The target is an SRPBCC family protein from Bacteroidota, with the sequence: MNIETNHQLINANQEEVYNFLMDMNNFKQLFPQDKIDNWESTKENCTMKVKSMGSFGLKRVASTANSLIYLDSYGKTPFKFTLNIFLSEKESNSCETYLVFEGDINPFMKMMIEKPLSDFFNSLVKRLAKIHL

The starting design is a 75-residue minibinder, with the sequence: SLEERIKFIVDEATFAGILIILKMDGFTPKQTRESIEILENHKKQLIDLAPDNPDVQEQVRKIDKALAQLRAALQ

A model of the two together, with the target as the first chain:
């Protein structure tokens, strides 16, 4: 299954957005903390326990300066996926950002989970746009 | 195999539940009811498949806690 978020305009330049996202301690600001019982992070990874259901995490595995951040599922995540962050410079002092999710989800489950998953990743880029960098 | 089917549904229910819980504050009432239906369907599949399996029982308990949160959000 492949999900691409809306391309979100951020009021910061490409380098500022890239540097913010390269420190995965900053990912805490992207997730709804009232739903998370245990957040743990380093510059390179994060994990969280979501109330009642379970844990998941993200680990940076590669990057291309200012333009791409490659994340894999990490920790006690229920299945393997990738989440890649794409950045491009727009006009002066703004950056366009979007996420691409790819995961091994069978066609049966895809029908049930695709919309919640798309809505969730779109909410992440919207939260990013609200952060004062 | 039966064990593989159980693991598959448990993993999918866990991930679906995680996403639903993380996103639920932004749901319309319709989206909340749809999410309840998703979790209820996973619960039914697990119970129909292996009601006495310990992993099923644990997952059903987790699903029930998530359902309680979603139902409270409708009120």
């Amino acid at each position: 299954m492949n999900i691409e978020t809306n391309h979100q305009l951020i009021n910061a330049n490409q380098e500022e957005v890239y540097n913010f996202l390269m420190d995965m301690n900053n990912f805490k600001q992207l997730f709804p903390q009232d739903k998370i019982d245990n957040w743990e992070s380093t510059k390179e990874n994060c994990t969280m326990k979501v109330k009642s259901m379970g844990s998941f995490g993200l680990k940076r595995v590669a990057s291309t300066a200012n333009s791409l951040i490659y994340l894999d599922s990490y920790g006690k995540t229920p299945f393997k996926f990738t989440l890649n962050i794409f950045l491009s410079e727009k006009e002066s002092n703004s950056c366009e950002t979007y996420l691409v999710f790819e995961g091994d989800i069978n066609p049966f489950m895809k029908m049930m989970i695709e919309k919640p998953l798309s809505d969730f990743f779109n909410s992440l880029v919207k939260r990013l746009a609200k952060i004062h960098l | 195999s039966l064990e593989e089917r159980i693991k598959f549904i448990v993993d999918e229910a866990t991930f679906a539940g995680i996403l639903i819980i993380l996103k639920m504050d932004g749901f319309t009432p319709k989206q909340t009811r749809e999410s309840i239906e998703i979790l209820e369907n996973h619960k039914k599949q697990l119970i129909d498949l292996a009601p006495d399996n310990p992993d099923v029982q644990e997952q059903v308990r987790k699903i029930d806690k998530a359902l309680a949160q979603l139902r409270a959000a409708l009120q």

The site combines target strand residues V50 and M53 to F56, loop residues P78 and F79, and a helical stretch from F108 to R127. Its center is largely hydrophobic, while charged residues such as K35, K76, K115 and D119 lie around it. The binder lays its first helix across this surface, with smaller contributions from its second and third helices. All structures and binding effects described here are computed, and none has been measured. Each round is compared with the reference, the best design up to that point, which is initially the starting design.

Round 1 makes the substitution I9L in the binder's first helix, where isoleucine has no persistent contact with the target. The change is computed to be neutral, and the reference stands. Leucine does not engage the target either, which probably leaves little to distinguish the two isomers.

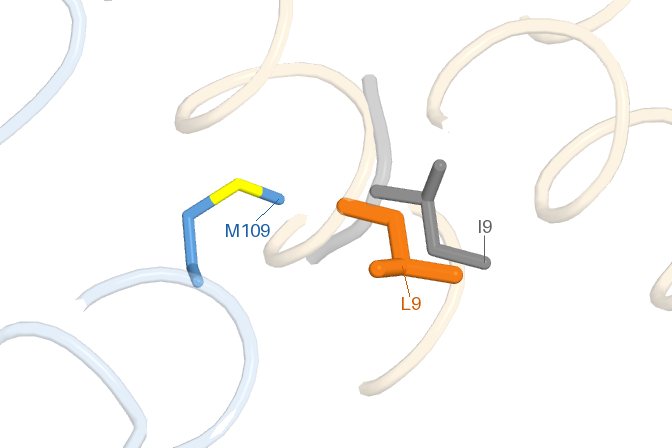
I9L near target M109, with the old side chain in gray, the new one in orange and target residues in blue. Only one of the repeated predictions is pictured each time, with dashes for its possible hydrogen bonds; the text counts only contacts that most of the models share.

Round 2 tests K23A, shortening a binder lysine that lies against D119, F120 and S123 on the target's helix. The variant is predicted to bind far more tightly and becomes the reference. Alanine retains only the contact with F120, while binder L19 now reaches target P116 and binder F15 reaches target F56. The lysine forms no salt bridge with D119 despite its proximity, so a plausible reading is that a long, charged side chain crowds this spot, and a methyl group lets the helices settle together.

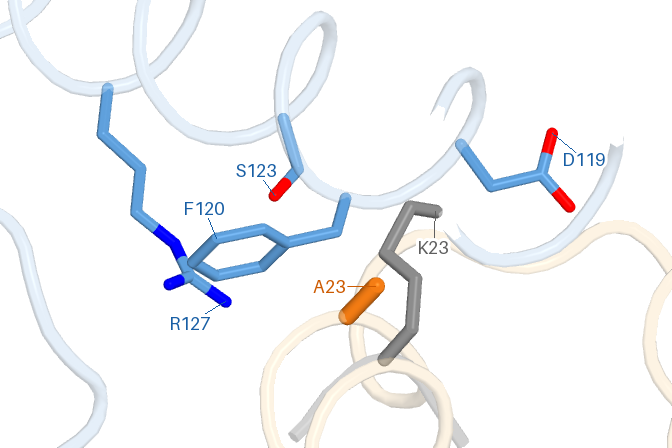
K23A beside target D119, F120, S123 and R127.

In round 3, T14E replaces a first-helix threonine that rests on target P78. This substitution is expected to help, and it is carried forward. Glutamate lies along target M53 and G54 and forms a salt bridge with target K76, while binder K62 gains a hydrogen bond to the M53 backbone. The longer side chain appears well suited to this edge, offering methylene groups to the strand and a negative charge to the lysine.

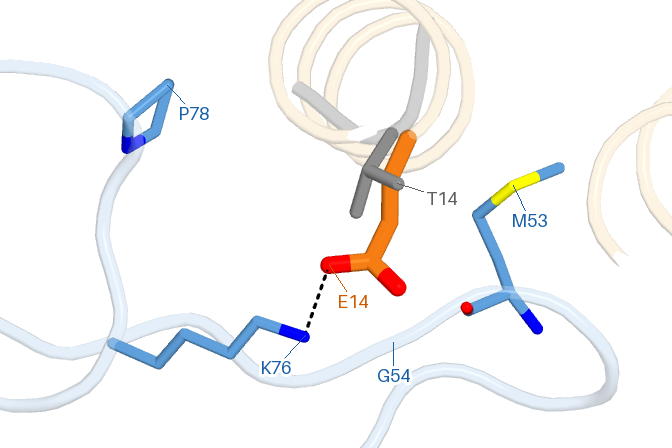
T14E among target M53, G54, K76 and P78.

Round 4 introduces G26D at the end of the binder's first helix, where glycine makes no lasting target contact. Predicted binding is about the same, so glycine is retained. The aspartate hydrogen-bonds to target S123 and pairs with target R127. These interactions may only repay the cost of taking water away from the charged groups, or of losing a flexible residue where the helix ends.

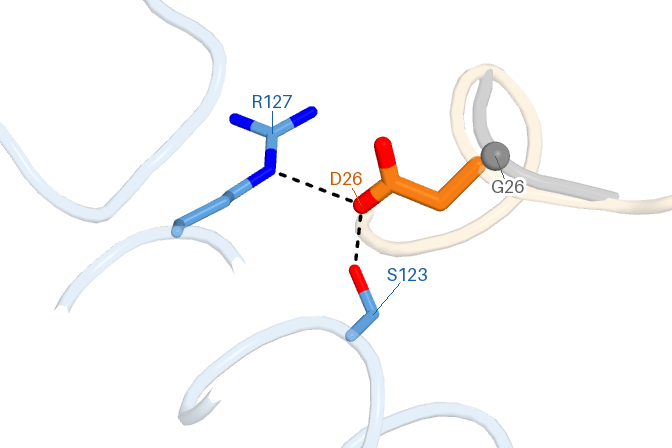
G26D facing target S123 and R127.

Round 5 applies E14L to the binder glutamate that touches target M53 and G54 and pairs with K76. The result is computed to be strongly unfavorable, and E14 stays. Leucine contacts target M53 and P78 but cannot form the salt bridge. Since threonine and leucine both rank below glutamate, the charge pairing with K76 probably matters more here than hydrophobic surface.

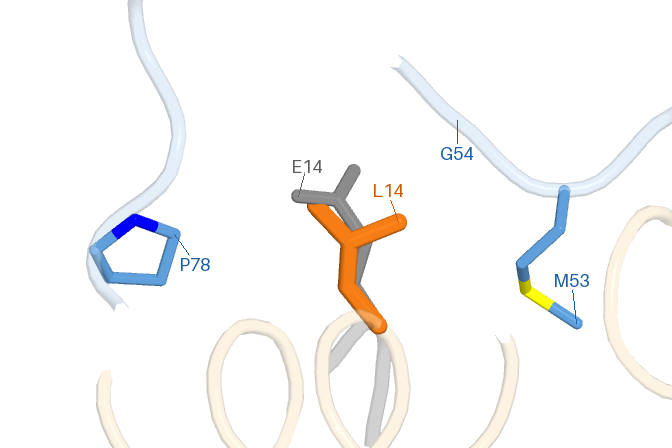
E14L with target M53, G54 and P78, the old binder overlaid on the new pose.

In round 6, M24L alters a first-helix methionine that lies against target K35. The substitution is expected to hurt and is set aside. Leucine has no stable target contact, and the binder shifts: its L19 and I20 meet target M109, while its E14 loses the salt bridge with target K76. The flexible, unbranched methionine may follow the lysine's aliphatic stem in a way that leucine cannot, helping to hold the helix in place.

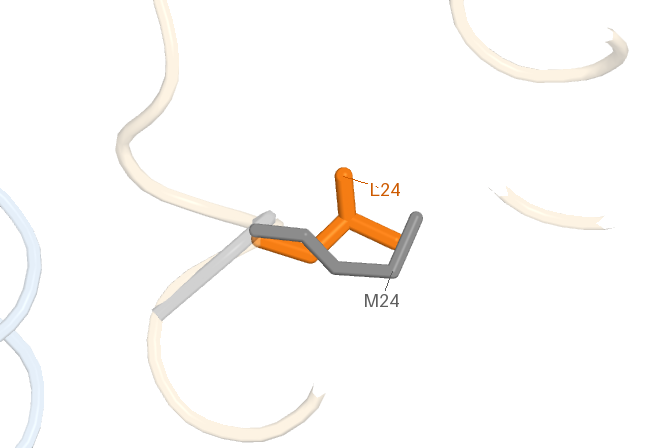
M24L with the old binder overlaid on the new pose and no target residue near enough to draw.

Round 7 examines F15S. The binder's phenylalanine sits in a hydrophobic cluster of target F56, P78, F79, F81, I113 and L117. Binding is predicted to be essentially unchanged, and the reference keeps F15. Serine touches only F79, but the pose moves, bringing binder E12 into a hydrogen bond with target N106 and binder A16 against target M109. The rearrangement may compensate for the missing ring, although the contacts do not fully explain the tolerance.

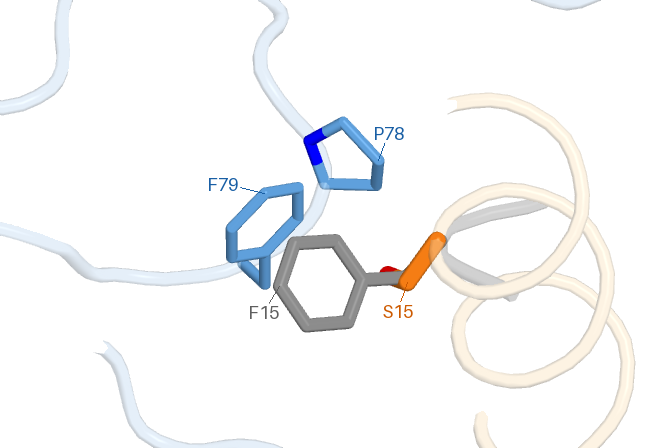
F15S near target P78 and F79, the old binder overlaid on the new pose.

Round 8 moves to the binder's second helix with Q31R, replacing a glutamine that hydrogen-bonds to target D119. This variant is predicted to bind more weakly and is not kept. Arginine forms a salt bridge with D119 and touches target K115, but binder E14 loses its pairing with target K76, and binder F15 loses target F56 and L117. Accommodating the larger residue seems to disturb more valuable contacts on the first helix.

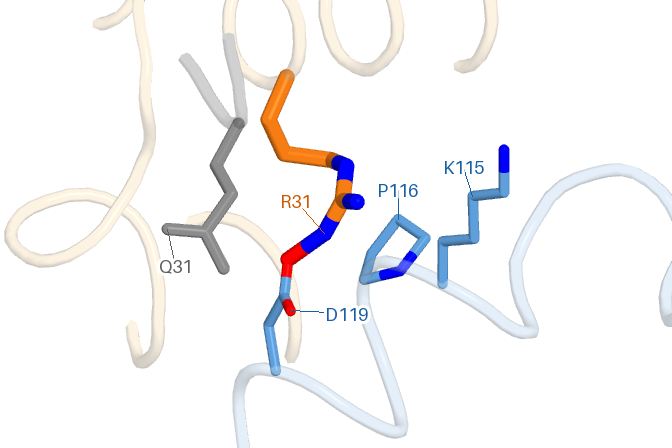
Q31R next to target K115, P116 and D119.

In round 9, E12L replaces a first-helix glutamate whose contact is with target M109. The substitution is computed to be favorable, and the variant becomes the reference. Leucine nestles among target P78, F79, M109, M112 and I113. Binder I9 also comes against target F108 and M112, and binder A16 against target P116. The likely reason is that this nonpolar patch offers a carboxylate no charged partner, whereas an aliphatic side chain can be buried between loop and helix.

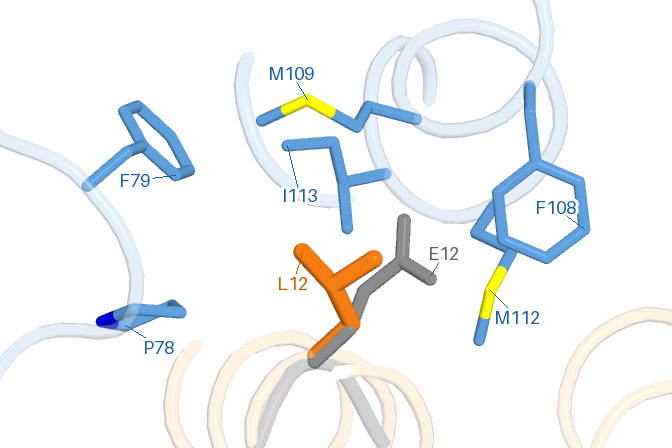
E12L among target P78, F79, F108, M109, M112 and I113.

Round 10 tests D11S on a binder aspartate that, in the current reference, forms a salt bridge with target K76. Little difference in binding is expected, and D11 remains. Serine only grazes target P78. Binder E14 still pairs with K76, which may make another acidic partner for the same lysine dispensable.

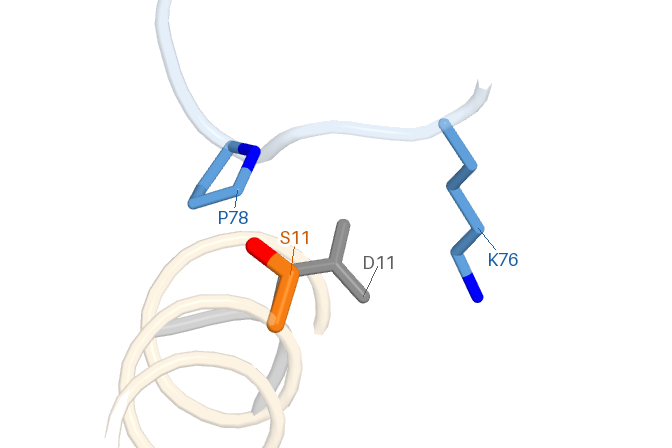
D11S near target K76 and P78.

Round 11 makes H42A in the second helix, where histidine lies against target M112 and hydrogen-bonds to its backbone. The computed effect is neutral, leaving the reference as it is. Alanine still touches M112, while binder I38 gains contact with that residue and binder Q45 with target F108. This repacking may offset the lost hydrogen bond.

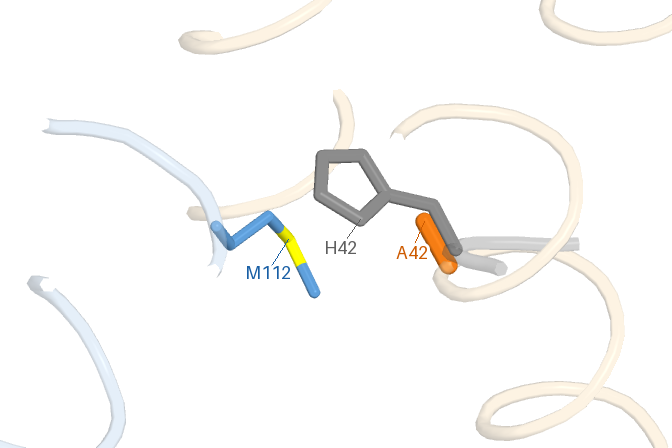
H42A beside target M112.

In round 12, I38V trims a second-helix isoleucine that contacts target K115 and P116. The variant is predicted to bind about as tightly as the reference and is not adopted. Valine keeps P116 and gives up K115, suggesting that the extra reach of isoleucine contributes little.

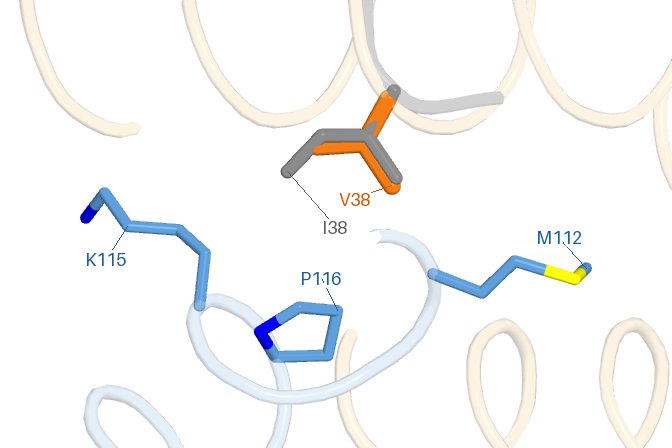
I38V with target M112, K115 and P116.

Round 13 places F27L in the loop after the binder's first helix, where phenylalanine rests against target D119. It is expected neither to help nor to hurt, so F27 stays. Leucine makes the same contact, which implies that an aromatic ring is not required. The hydrogen bond from binder Q31 to D119 disappears without an evident net cost.

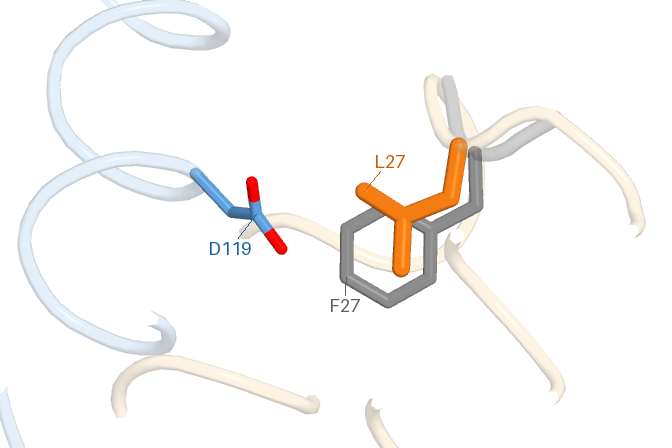
F27L next to target D119.

Round 14 tries L12I at the binder leucine surrounded by target P78, F79, M109, M112 and I113. The exchange is computed to be neutral, and leucine is retained. Isoleucine touches the same residues, so this patch appears to favor an aliphatic group of this size with little regard to where it branches.

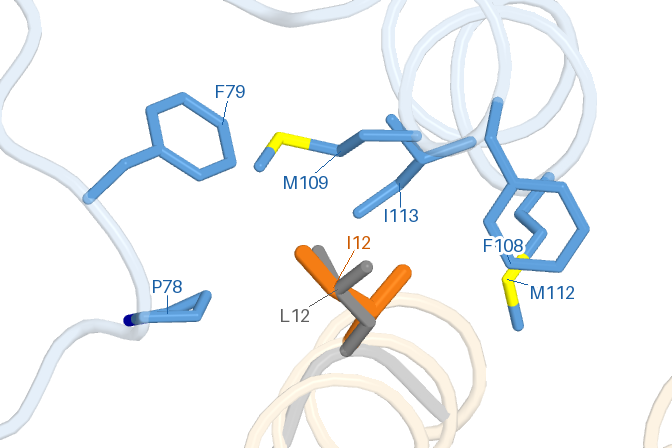
L12I among target P78, F79, F108, M109, M112 and I113.

In round 15, F15D replaces the binder ring that now contacts target F56, P78, F79, F81 and L117. The variant is predicted to bind far more weakly and is dropped. Aspartate makes only a glancing contact with P78, while binder I9 loses target F108 and M112 and binder L12 loses target F79. Because serine is tolerated in round 7, loss of the ring alone may not account for this, and a charge facing the hydrophobic cluster is the likelier cause. The comparison is imperfect, however, since the serine variant lacks E12L and shifts its pose.

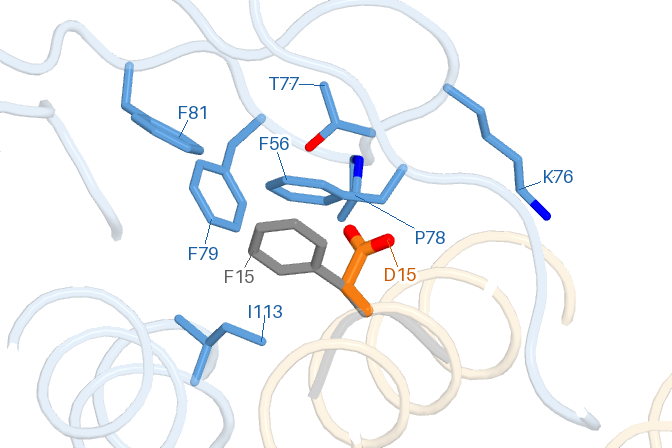
F15D with target F56, K76, T77, P78, F79, F81 and I113.

Round 16 introduces I18E, where the binder's isoleucine lies across target strand residues M53, G54, S55 and F56. No appreciable change in binding is predicted, and I18 is kept. Glutamate touches target V50, M53 and G54 and hydrogen-bonds to the backbone of G54 and S55. The strand's available backbone groups probably satisfy the carboxylate well enough to balance the loss of hydrophobic contact.

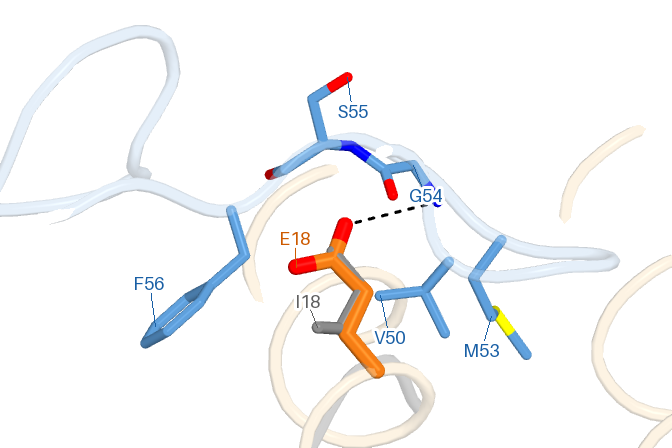
I18E along target V50, M53, G54, S55 and F56.

Round 17 repeats I9L, this time with the binder's isoleucine touching target F108 and M112. The substitution is again computed to be neutral, and the reference is unchanged. Leucine keeps F108 but loses M112, while binder F15 and L19 gain target I113. Small gains and losses in packing seem to cancel.

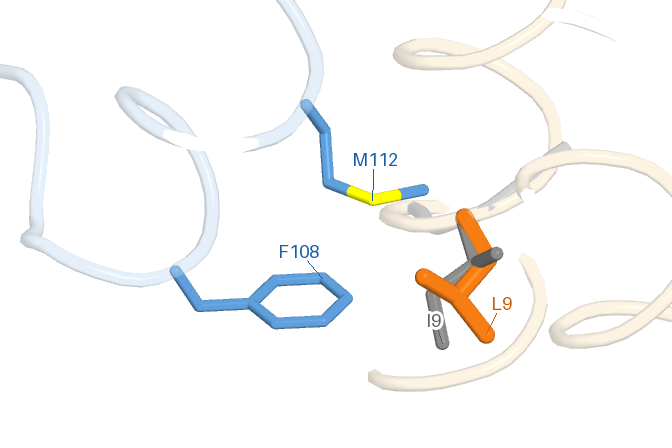
I9L beside target F108 and M112.

The best design overall is the reference established in round 9, E12L+T14E+K23A, which is predicted to bind far more tightly than the starting design and has a confidently modelled interface. Its sequence is: SLEERIKFIVDLAEFAGILIILAMDGFTPKQTRESIEILENHKKQLIDLAPDNPDVQEQVRKIDKALAQLRAALQ

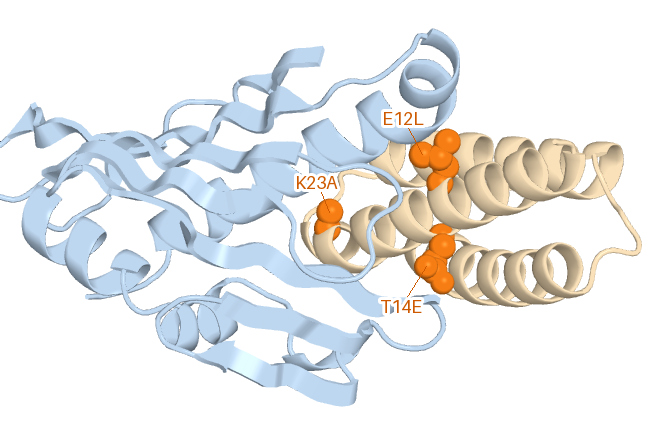
The whole final complex, with the target in pale blue, the binder in pale orange and the side chains of E12L+T14E+K23A as orange spheres.

Against this target, the predictions favor a first helix that presents a hydrophobic face to the center of the site and a matching charge at its edge. Binder position 23 is best kept small, with alanine against target F120. Position 12 favors leucine or isoleucine between the target's P78 loop and M109 helix, and position 14 favors glutamate within reach of target K76. Binder F15 fills the aromatic cluster, and L19 and L22 cover the surface around target F120, although these two leucines are not varied. Methionine is preferred to leucine at binder position 24, and glutamine to arginine at position 31.

The predictions argue against lysine at binder position 23, acidic residues facing the nonpolar patches at positions 12 and 15, and leucine in place of E14. They leave more freedom at positions 9, 11, 18, 26, 27, 38 and 42, at least for the individual substitutions examined. A new salt bridge is not sufficient by itself, as G26D and Q31R illustrate: a charge is expected to help where it meets a partner while leaving the first helix seated on the target's hydrophobic surface.